The site on this HEAT repeat domain-containing protein from a Cloacimonadota bacterium mixes aromatic and aliphatic side chains with charged and polar ones. A binder must cover the greasy surface without stranding polar groups that give up their water. The binder here is a nanobody, and all structures and binding effects below are computed, not measured in a laboratory.

Target: MKKDIKEEFIHLSLRYIDGIKNGPLSRSNAACKKLRQICKVKCESDDKGHKFFSELIAHDEPAVRLWAATFLYLSDPIAATAEFQALEKLRVSHVSAFAFGSLLDIKNGNYKIIFD

Starting nanobody: EVQLVESGGGLVQPGGSLRLSCVGSGRTISKYSMGWYRQAPGQEPEFLARISWGGIIYYADSVKGRFTISRDLAKSTVYLQMDYLKPEDTAVYYCNAIRTSYPEQAWGQGTQVTVSS

The two are predicted to dock like this:
Amino acid sequence: MKKDIKEEFIHLSLRYIDGIKNGPLSRSNAACKKLRQICKVKCESDDKGHKFFSELIAHDEPAVRLWAATFLYLSDPIAATAEFQALEKLRVSHVSAFAFGSLLDIKNGNYKIIFD
Amino acid sequence: EVQLVESGGGLVQPGGSLRLSCVGSGRTISKYSMGWYRQAPGQEPEFLARISWGGIIYYADSVKGRFTISRDLAKSTVYLQMDYLKPEDTAVYYCNAIRTSYPEQAWGQGTQVTVSS
């Protein structure tokens, strides 16, 4: 069975938010680890993941857009910032809290992408 | 990963004050953006206040002027001072820790605040 990396990113983003909303939080932590690996590979590619993340910030699910915007910042900080602003205004408590935190980091020059 | 424990909730009369604490362990909270939320039965969680890892503070309009977020990095603790409490403030209060560019989010178990005459 072939895995589409875009579909895997979407699936993991949904598992991430499901664990936060419905538990267990360990589900979200596990999804987060796998998402970071996908994002690291894409950010290290020639376009720094620009095409991959730009397509994903158009997704219907706010959690997918949140993860995409987080790493799109490396190649397109204007588009990523605009998406964080849109996510913050949705008042989806978990996603909006994360988006607001990212906007604060951006505002203060503290936004850094780390794949540790 | 960071683990969070809230405390300081309880029963208070309208107009009263409470100070909530959120103690972080496992990692220092200095690298996290820390926030407070509340959830009343049958409702979505509501954002209240946030302090970025660089110290920038933001409040929801519903609590501006009544609630104050602060932190003590030496004690790995975040506080929410709640003044002029109203029955509408009755909820379970949660703290959370977000490390945005290393996407990590942790939530505490919550502490009950009840404002009742």

Numbering is sequential along each chain and follows no antibody scheme. Substitutions are always in the nanobody. Each variant is built from and compared with the incumbent, the best design so far.

## Variant 1

CDR2 receives proline in place of Ile56 and leucine in place of Tyr58, which touch target Leu104 and Phe100 respectively. CDR3 receives valine in place of Ile98, beside target Phe98, and glutamate in place of Gln105, which hydrogen-bonds to target Tyr16.

The set is predicted to improve binding and becomes the incumbent. In a shifted pose, Glu105 bonds to both target Tyr16 and His94, and Pro56 also reaches target Asn108. The carboxylate may suit these donors, but no substitution is isolated.

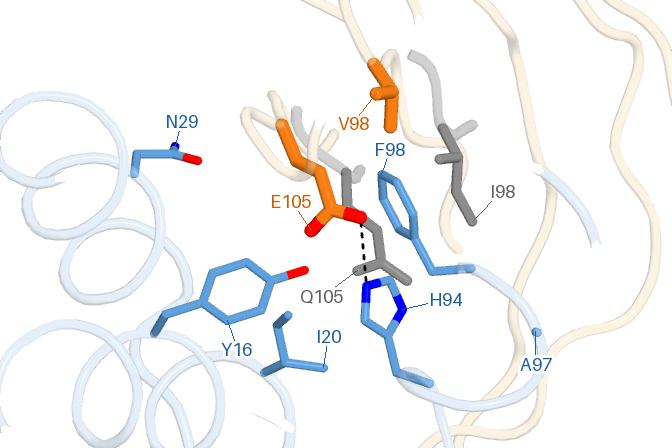
Glutamate in place of Gln105 and valine in place of Ile98 near target Tyr16, His94 and Phe98, with old side chains gray, new ones orange and target residues blue. Dashes in these pictures mark polar contacts in a single prediction; some don't hold up in repeat predictions, and the text doesn't count them.

## Variant 2

This variant has threonine in place of both Ser52 and Leu58, leucine in place of Tyr102 and glutamine in place of Glu105. In order, the old residues engage target Asp105, Phe100, Arg36 with Phe71, and Tyr16 with His94.

Binding is predicted to be impaired. No reliable pose emerges to show why.

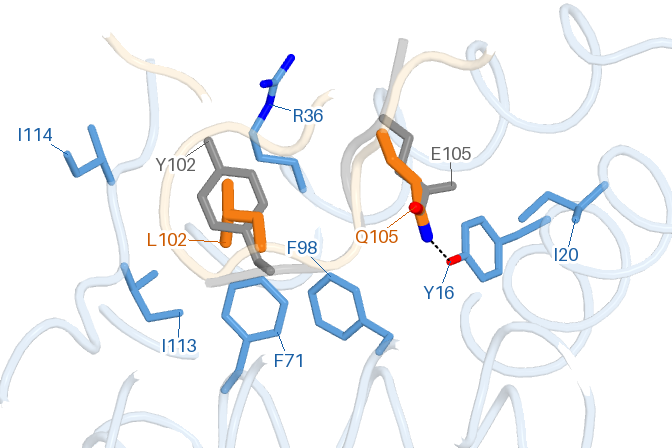
Leucine in place of Tyr102 and glutamine in place of Glu105, near target Tyr16, Arg36 and Phe71.

## Variant 3

CDR3 takes glycine in place of Tyr102, which lies against target Arg36 and Phe71, and phenylalanine in place of Pro103, which contacts target Tyr16, Trp67, Thr70 and Phe98.

The pair is predicted to improve binding greatly and is carried forward. The pose shifts, Phe103 adds target Leu66 and Phe71 to proline's contacts, and the Gly102 backbone bonds to target Arg36. The ring probably fills an aromatic pocket while glycine gives it room.

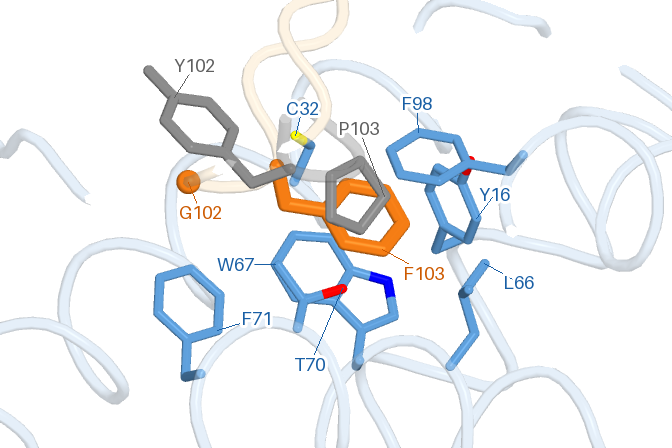
Phenylalanine in place of Pro103 and glycine in place of Tyr102, near target Leu66, Trp67, Phe71 and Phe98.

## Variant 4

The substitutions are leucine in place of both Val98 and Gly102, glycine in place of Phe103 and glutamine in place of Glu105. The old residues engage target Phe98, Arg36, the aromatic pocket, and Tyr16 with His94.

Together they are predicted to impair binding severely. The pose moves, Gly103 only grazes target Arg36 and Phe71, and the substituted residues lose their bonds to target Arg36 and His94. Emptying the pocket is a likely contributor.

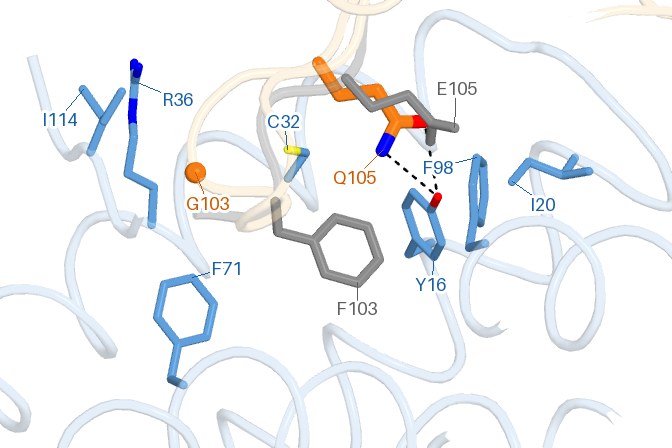
Glycine in place of Phe103 and glutamine in place of Glu105, near target Tyr16, Phe71 and Phe98.

## Variant 5

CDR3 has aspartate in place of Glu104, which rests against target Arg36, and tyrosine in place of Glu105, the partner of target Tyr16 and His94.

A large impairment of binding is predicted. In the altered pose, Asp104 meets target Phe98 and Tyr105 meets target Arg36. Losing the hydrogen bonds from position 105 plausibly matters.

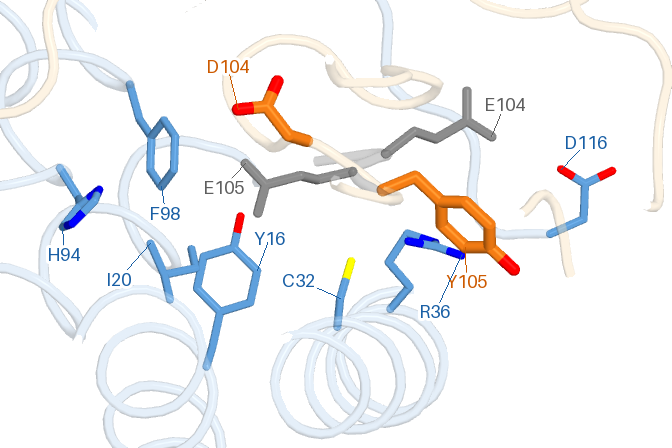
Tyrosine in place of Glu105 and aspartate in place of Glu104, near target Tyr16, Arg36 and His94.

## Variant 6

Glutamine in place of Gly102, whose backbone bonds to target Arg36, accompanies serine in place of the pocket residue Phe103.

This variant is predicted to impair binding greatly. The pose changes, with Gln102 against target Leu66, Trp67 and Phe98 and Ser103 bonding to target Arg36 and Ile114. A polar amide is probably a poor stand-in for the ring.

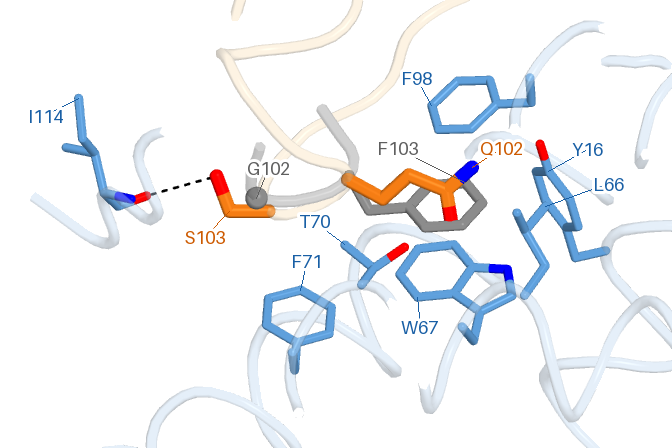
Serine in place of Phe103 and glutamine in place of Gly102, near target Leu66, Trp67 and Phe98.

## Variant 7

CDR2 takes tryptophan in place of Ser52 and tyrosine in place of Leu58. Neither old residue now touches the target consistently.

These substitutions are predicted to improve binding and join the incumbent. Trp52 covers target Phe100, Gly101 and Leu104, and Tyr58 also meets Phe100. The large rings likely bury nonpolar surface that the smaller residues miss, though their separate shares are unknown.

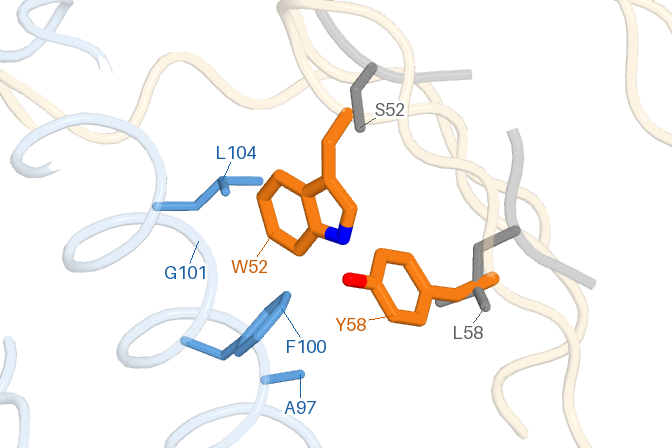
Tryptophan in place of Ser52 and tyrosine in place of Leu58, near target Phe100, Gly101 and Leu104.

## Variant 8

The only substitution is alanine in place of Gly102, the backbone partner of target Arg36.

The added methyl is predicted to impair binding. The backbone bond survives, but like charges draw close: binder Arg99 to target Arg36, and binder Glu104 to target Asp116. The loop may need glycine's conformational freedom to sit well.

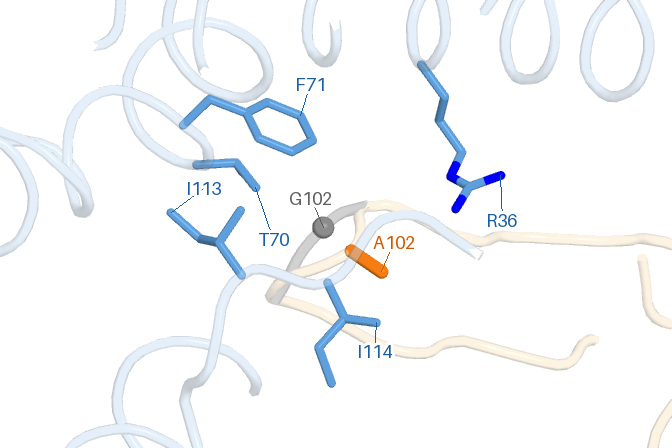
Alanine in place of Gly102, near target Arg36, Phe71 and Ile114.

## Variant 9

CDR3 has isoleucine in place of Val98, which touches target Phe98.

Binding is predicted to improve, and this variant becomes the incumbent. No new contact explains the gain, although the extra carbon may fit more snugly against the same ring.

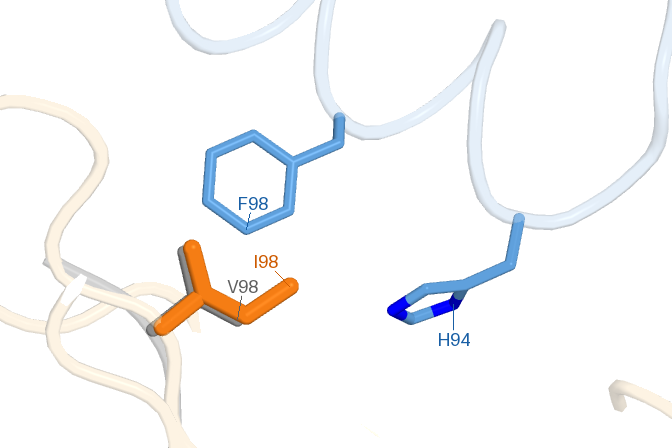
Isoleucine in place of Val98, near target His94 and Phe98.

## Variant 10

This variant has arginine in place of Tyr58, asparagine in place of Ser101, tyrosine in place of Gly102 and proline in place of Ala106. The old residues touch target Phe100, Tyr111 with Lys112, Arg36 and, marginally, Asn29.

The combination is predicted to impair binding severely. Arg58 forms a salt bridge with target Glu88 and Asn101 bonds to target Tyr111, but the pose shifts and framework contacts with target Asn22, Leu25 and His94 disappear. Bulk at position 102 may contribute.

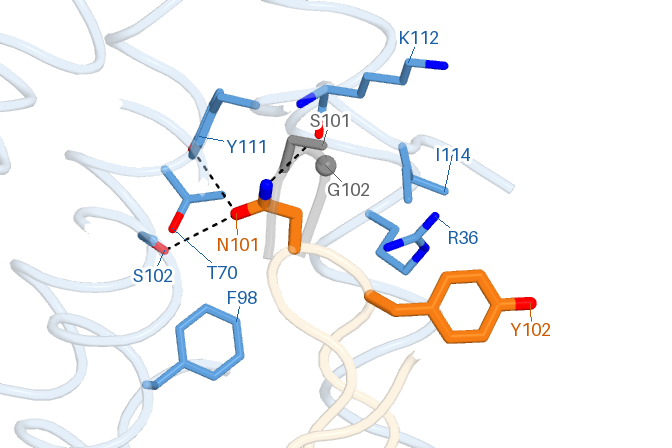
Asparagine in place of Ser101 and tyrosine in place of Gly102, near target Arg36, Tyr111 and Lys112.

## Variant 11

Threonine in place of Trp52, which spans target Ala97, Phe100, Gly101 and Leu104, is paired with proline in place of Phe103 in the pocket.

The prediction is greatly impaired binding. The pose moves, Thr52 has no lasting contact, and Pro103 misses target Phe71 and Phe98. Reduced burial at both sites is the likely cause.

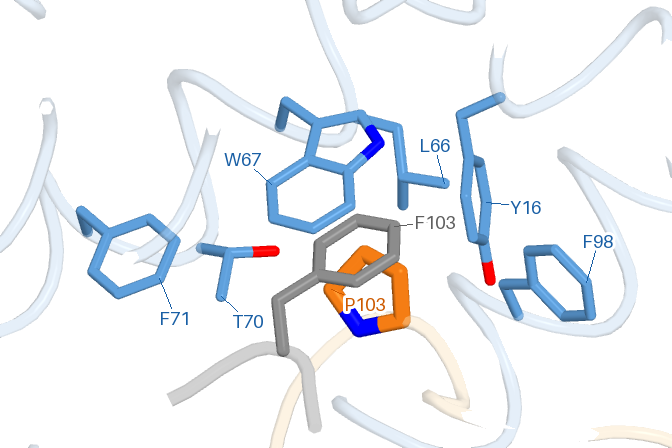
Proline in place of Phe103, near target Trp67, Phe71 and Phe98.

## Variant 12

The substitutions are tyrosine in place of Arg27 in CDR1, valine in place of Trp52, methionine in place of Trp53 and serine in place of Arg99. The arginines graze target Asp116 and Ile114, Trp52 covers the patch around target Phe100, and Trp53 touches target Asn110.

Here binding is predicted to be heavily impaired. Val52 retains only target Leu104, Met53 scarcely reaches target Asn110, and Tyr27 and Ser99 lack steady partners. The smaller CDR2 side chains probably leave surface uncovered.

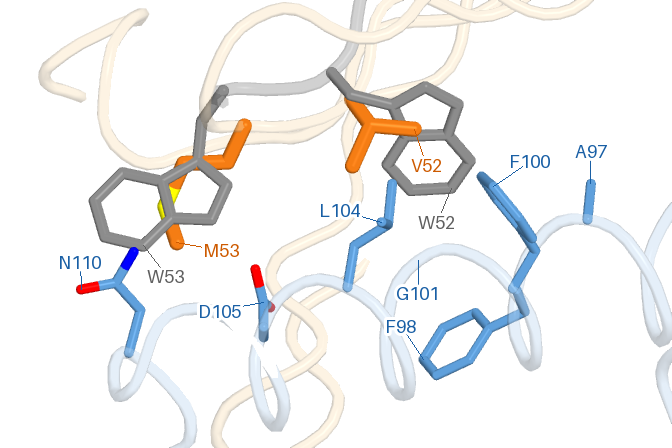
Valine in place of Trp52 and methionine in place of Trp53, near target Phe100, Leu104 and Asn110.

## Variant 13

Tyrosine in place of Phe103 adds a hydroxyl to the ring enclosed by target Tyr16, Leu66, Trp67, Thr70, Phe71 and Phe98.

This alone is predicted to impair binding severely. Tyr103 keeps those contacts and bonds to target Tyr16 and Trp67, yet framework contacts with target Asn22 and Leu25 are lost. The new bonds may not repay the cost of desolvating and accommodating the hydroxyl.

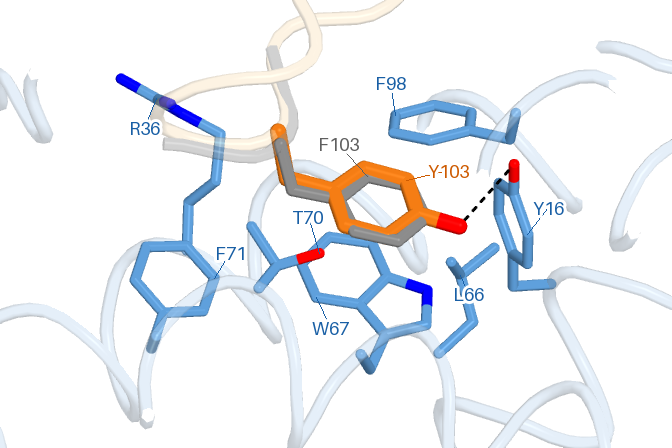
Tyrosine in place of Phe103, near target Tyr16, Trp67 and Phe71.

## Variant 14

This variant carries histidine in place of Arg27, asparagine in place of Trp53, tyrosine in place of Asn96 and lysine in place of Gly102. Arg27 and Asn96 brush target Asp116 and His94, while Trp53 and Gly102 engage target Asn110 and Arg36.

A large impairment of binding is predicted, with no dependable pose. Lysine near target Arg36 could be repelled, but the cause is unresolved.

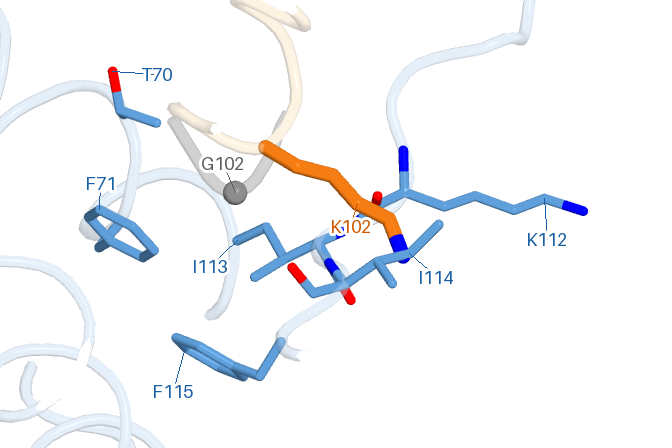
Lysine in place of Gly102, laid onto the incumbent's pose near target Phe71, Lys112 and Ile114.

## Variant 15

Aspartate in place of Glu104 shortens a side chain that only skims target Arg36.

Predicted binding is essentially unchanged, and the incumbent stays. Asp104 is equally peripheral, and the backbone bond to target Arg36 passes from Gly102 to Phe103. This tolerance suggests that tyrosine at 105 is the main liability in variant 5.

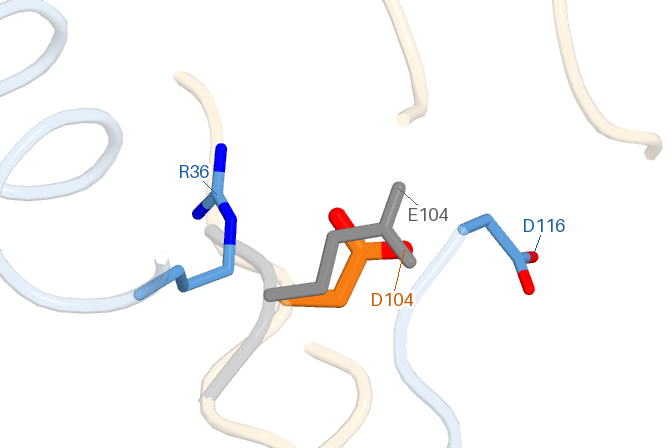
Aspartate in place of Glu104, near target Arg36 and Asp116.

## Variant 16

The substitutions are valine in place of Arg50, phenylalanine in place of Tyr58, aspartate in place of Asn96 and glycine in place of Arg99. Tyr58 contacts target Phe100, whereas Arg50 and Asn96 graze target His94 and Arg99 grazes target Ile114.

The set is predicted to impair binding greatly, and no credible pose results. The modest original contacts do not explain this.

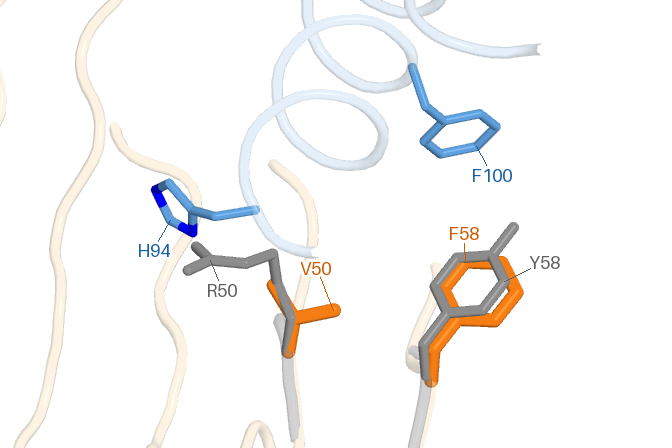
Phenylalanine in place of Tyr58 and valine in place of Arg50, laid onto the incumbent's pose near target His94 and Phe100.

## Variant 17

This variant has leucine in place of Pro56, phenylalanine in place of both Thr100 and Ser101, and isoleucine in place of Glu105. Pro56 touches target Leu104, and the others hydrogen-bond to target Asp105, the Lys112 backbone, and Tyr16 with His94.

Binding is predicted to be severely impaired, and the pose is uncertain. Nonpolar side chains cannot replace those hydrogen bonds, which may account for the loss.

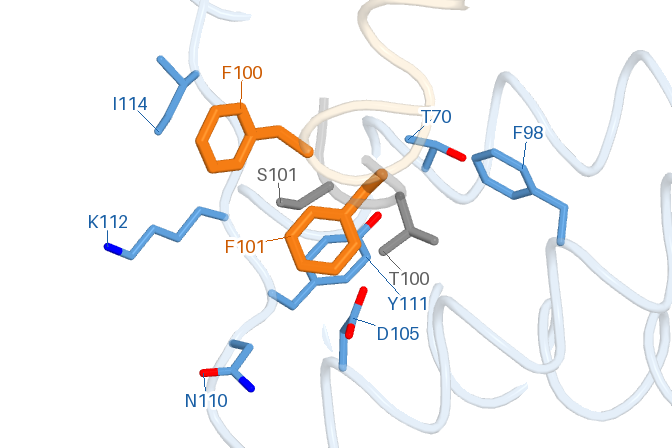
Phenylalanine in place of both Ser101 and Thr100, near target Asp105, Tyr111 and Lys112.

## Variant 18

CDR3 takes valine in place of Ile98, against target Phe98, and aspartate in place of Glu105, bonded to target Tyr16 and His94.

The pair is predicted to leave binding about the same and is not kept. Binder Asp105 preserves the bonds and also touches target Phe98. Since isoleucine is favored over valine in variant 9, aspartate may offset a cost at position 98.

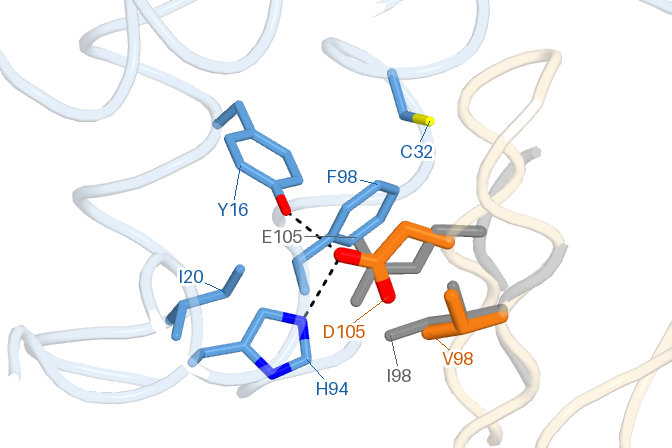
Aspartate in place of Glu105 and valine in place of Ile98, near target Tyr16, His94 and Phe98.

## Variant 19

CDR1 has asparagine in place of Arg27, which makes glancing contact with target Asp116.

No appreciable change in binding is predicted, so the incumbent remains. Asn27 has no steady partner, suggesting that this position contributes little.

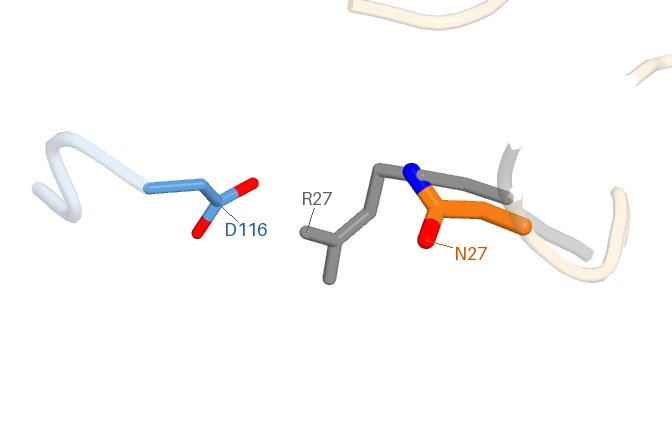
Asparagine in place of Arg27, near target Asp116.

## What the predictions favor

The best design is variant 9, which has a confidently modelled interface and is predicted to bind far better than the start. It differs from the start at Trp52, Pro56, Gly102, Phe103 and Glu105.

Final nanobody: EVQLVESGGGLVQPGGSLRLSCVGSGRTISKYSMGWYRQAPGQEPEFLARIWWGGPIYYADSVKGRFTISRDLAKSTVYLQMDYLKPEDTAVYYCNAIRTSGFEEAWGQGTQVTVSS

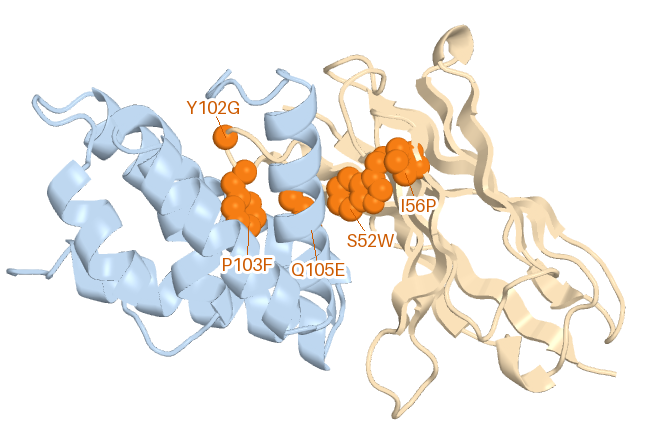
The final complex, with the target pale blue, the binder pale orange and side chains that differ from the start as orange spheres.

The predictions favor phenylalanine at binder position 103, in the pocket lined by target Tyr16, Leu66, Trp67, Thr70, Phe71 and Phe98, preceded by glycine at 102. They favor isoleucine at 98 against target Phe98, and the pairing of tryptophan at 52 with tyrosine at 58 over target Phe100.

Around this nonpolar core, the preferred designs keep a carboxylate at 105 for target Tyr16 and His94, and small polar residues at 100 and 101 for target Asp105 and the Lys112 backbone, although this evidence comes from combined substitutions. The framework adds contacts around target Asn22 and Leu25, while binder positions 27 and 104 tolerate the single substitutions tried.

The predictions argue against a side chain at 102, a hydroxyl on the ring at 103, and small residues at 52 or 103. An added hydrogen bond or salt bridge is no assurance of better predicted binding when other parts of the interface lose contact.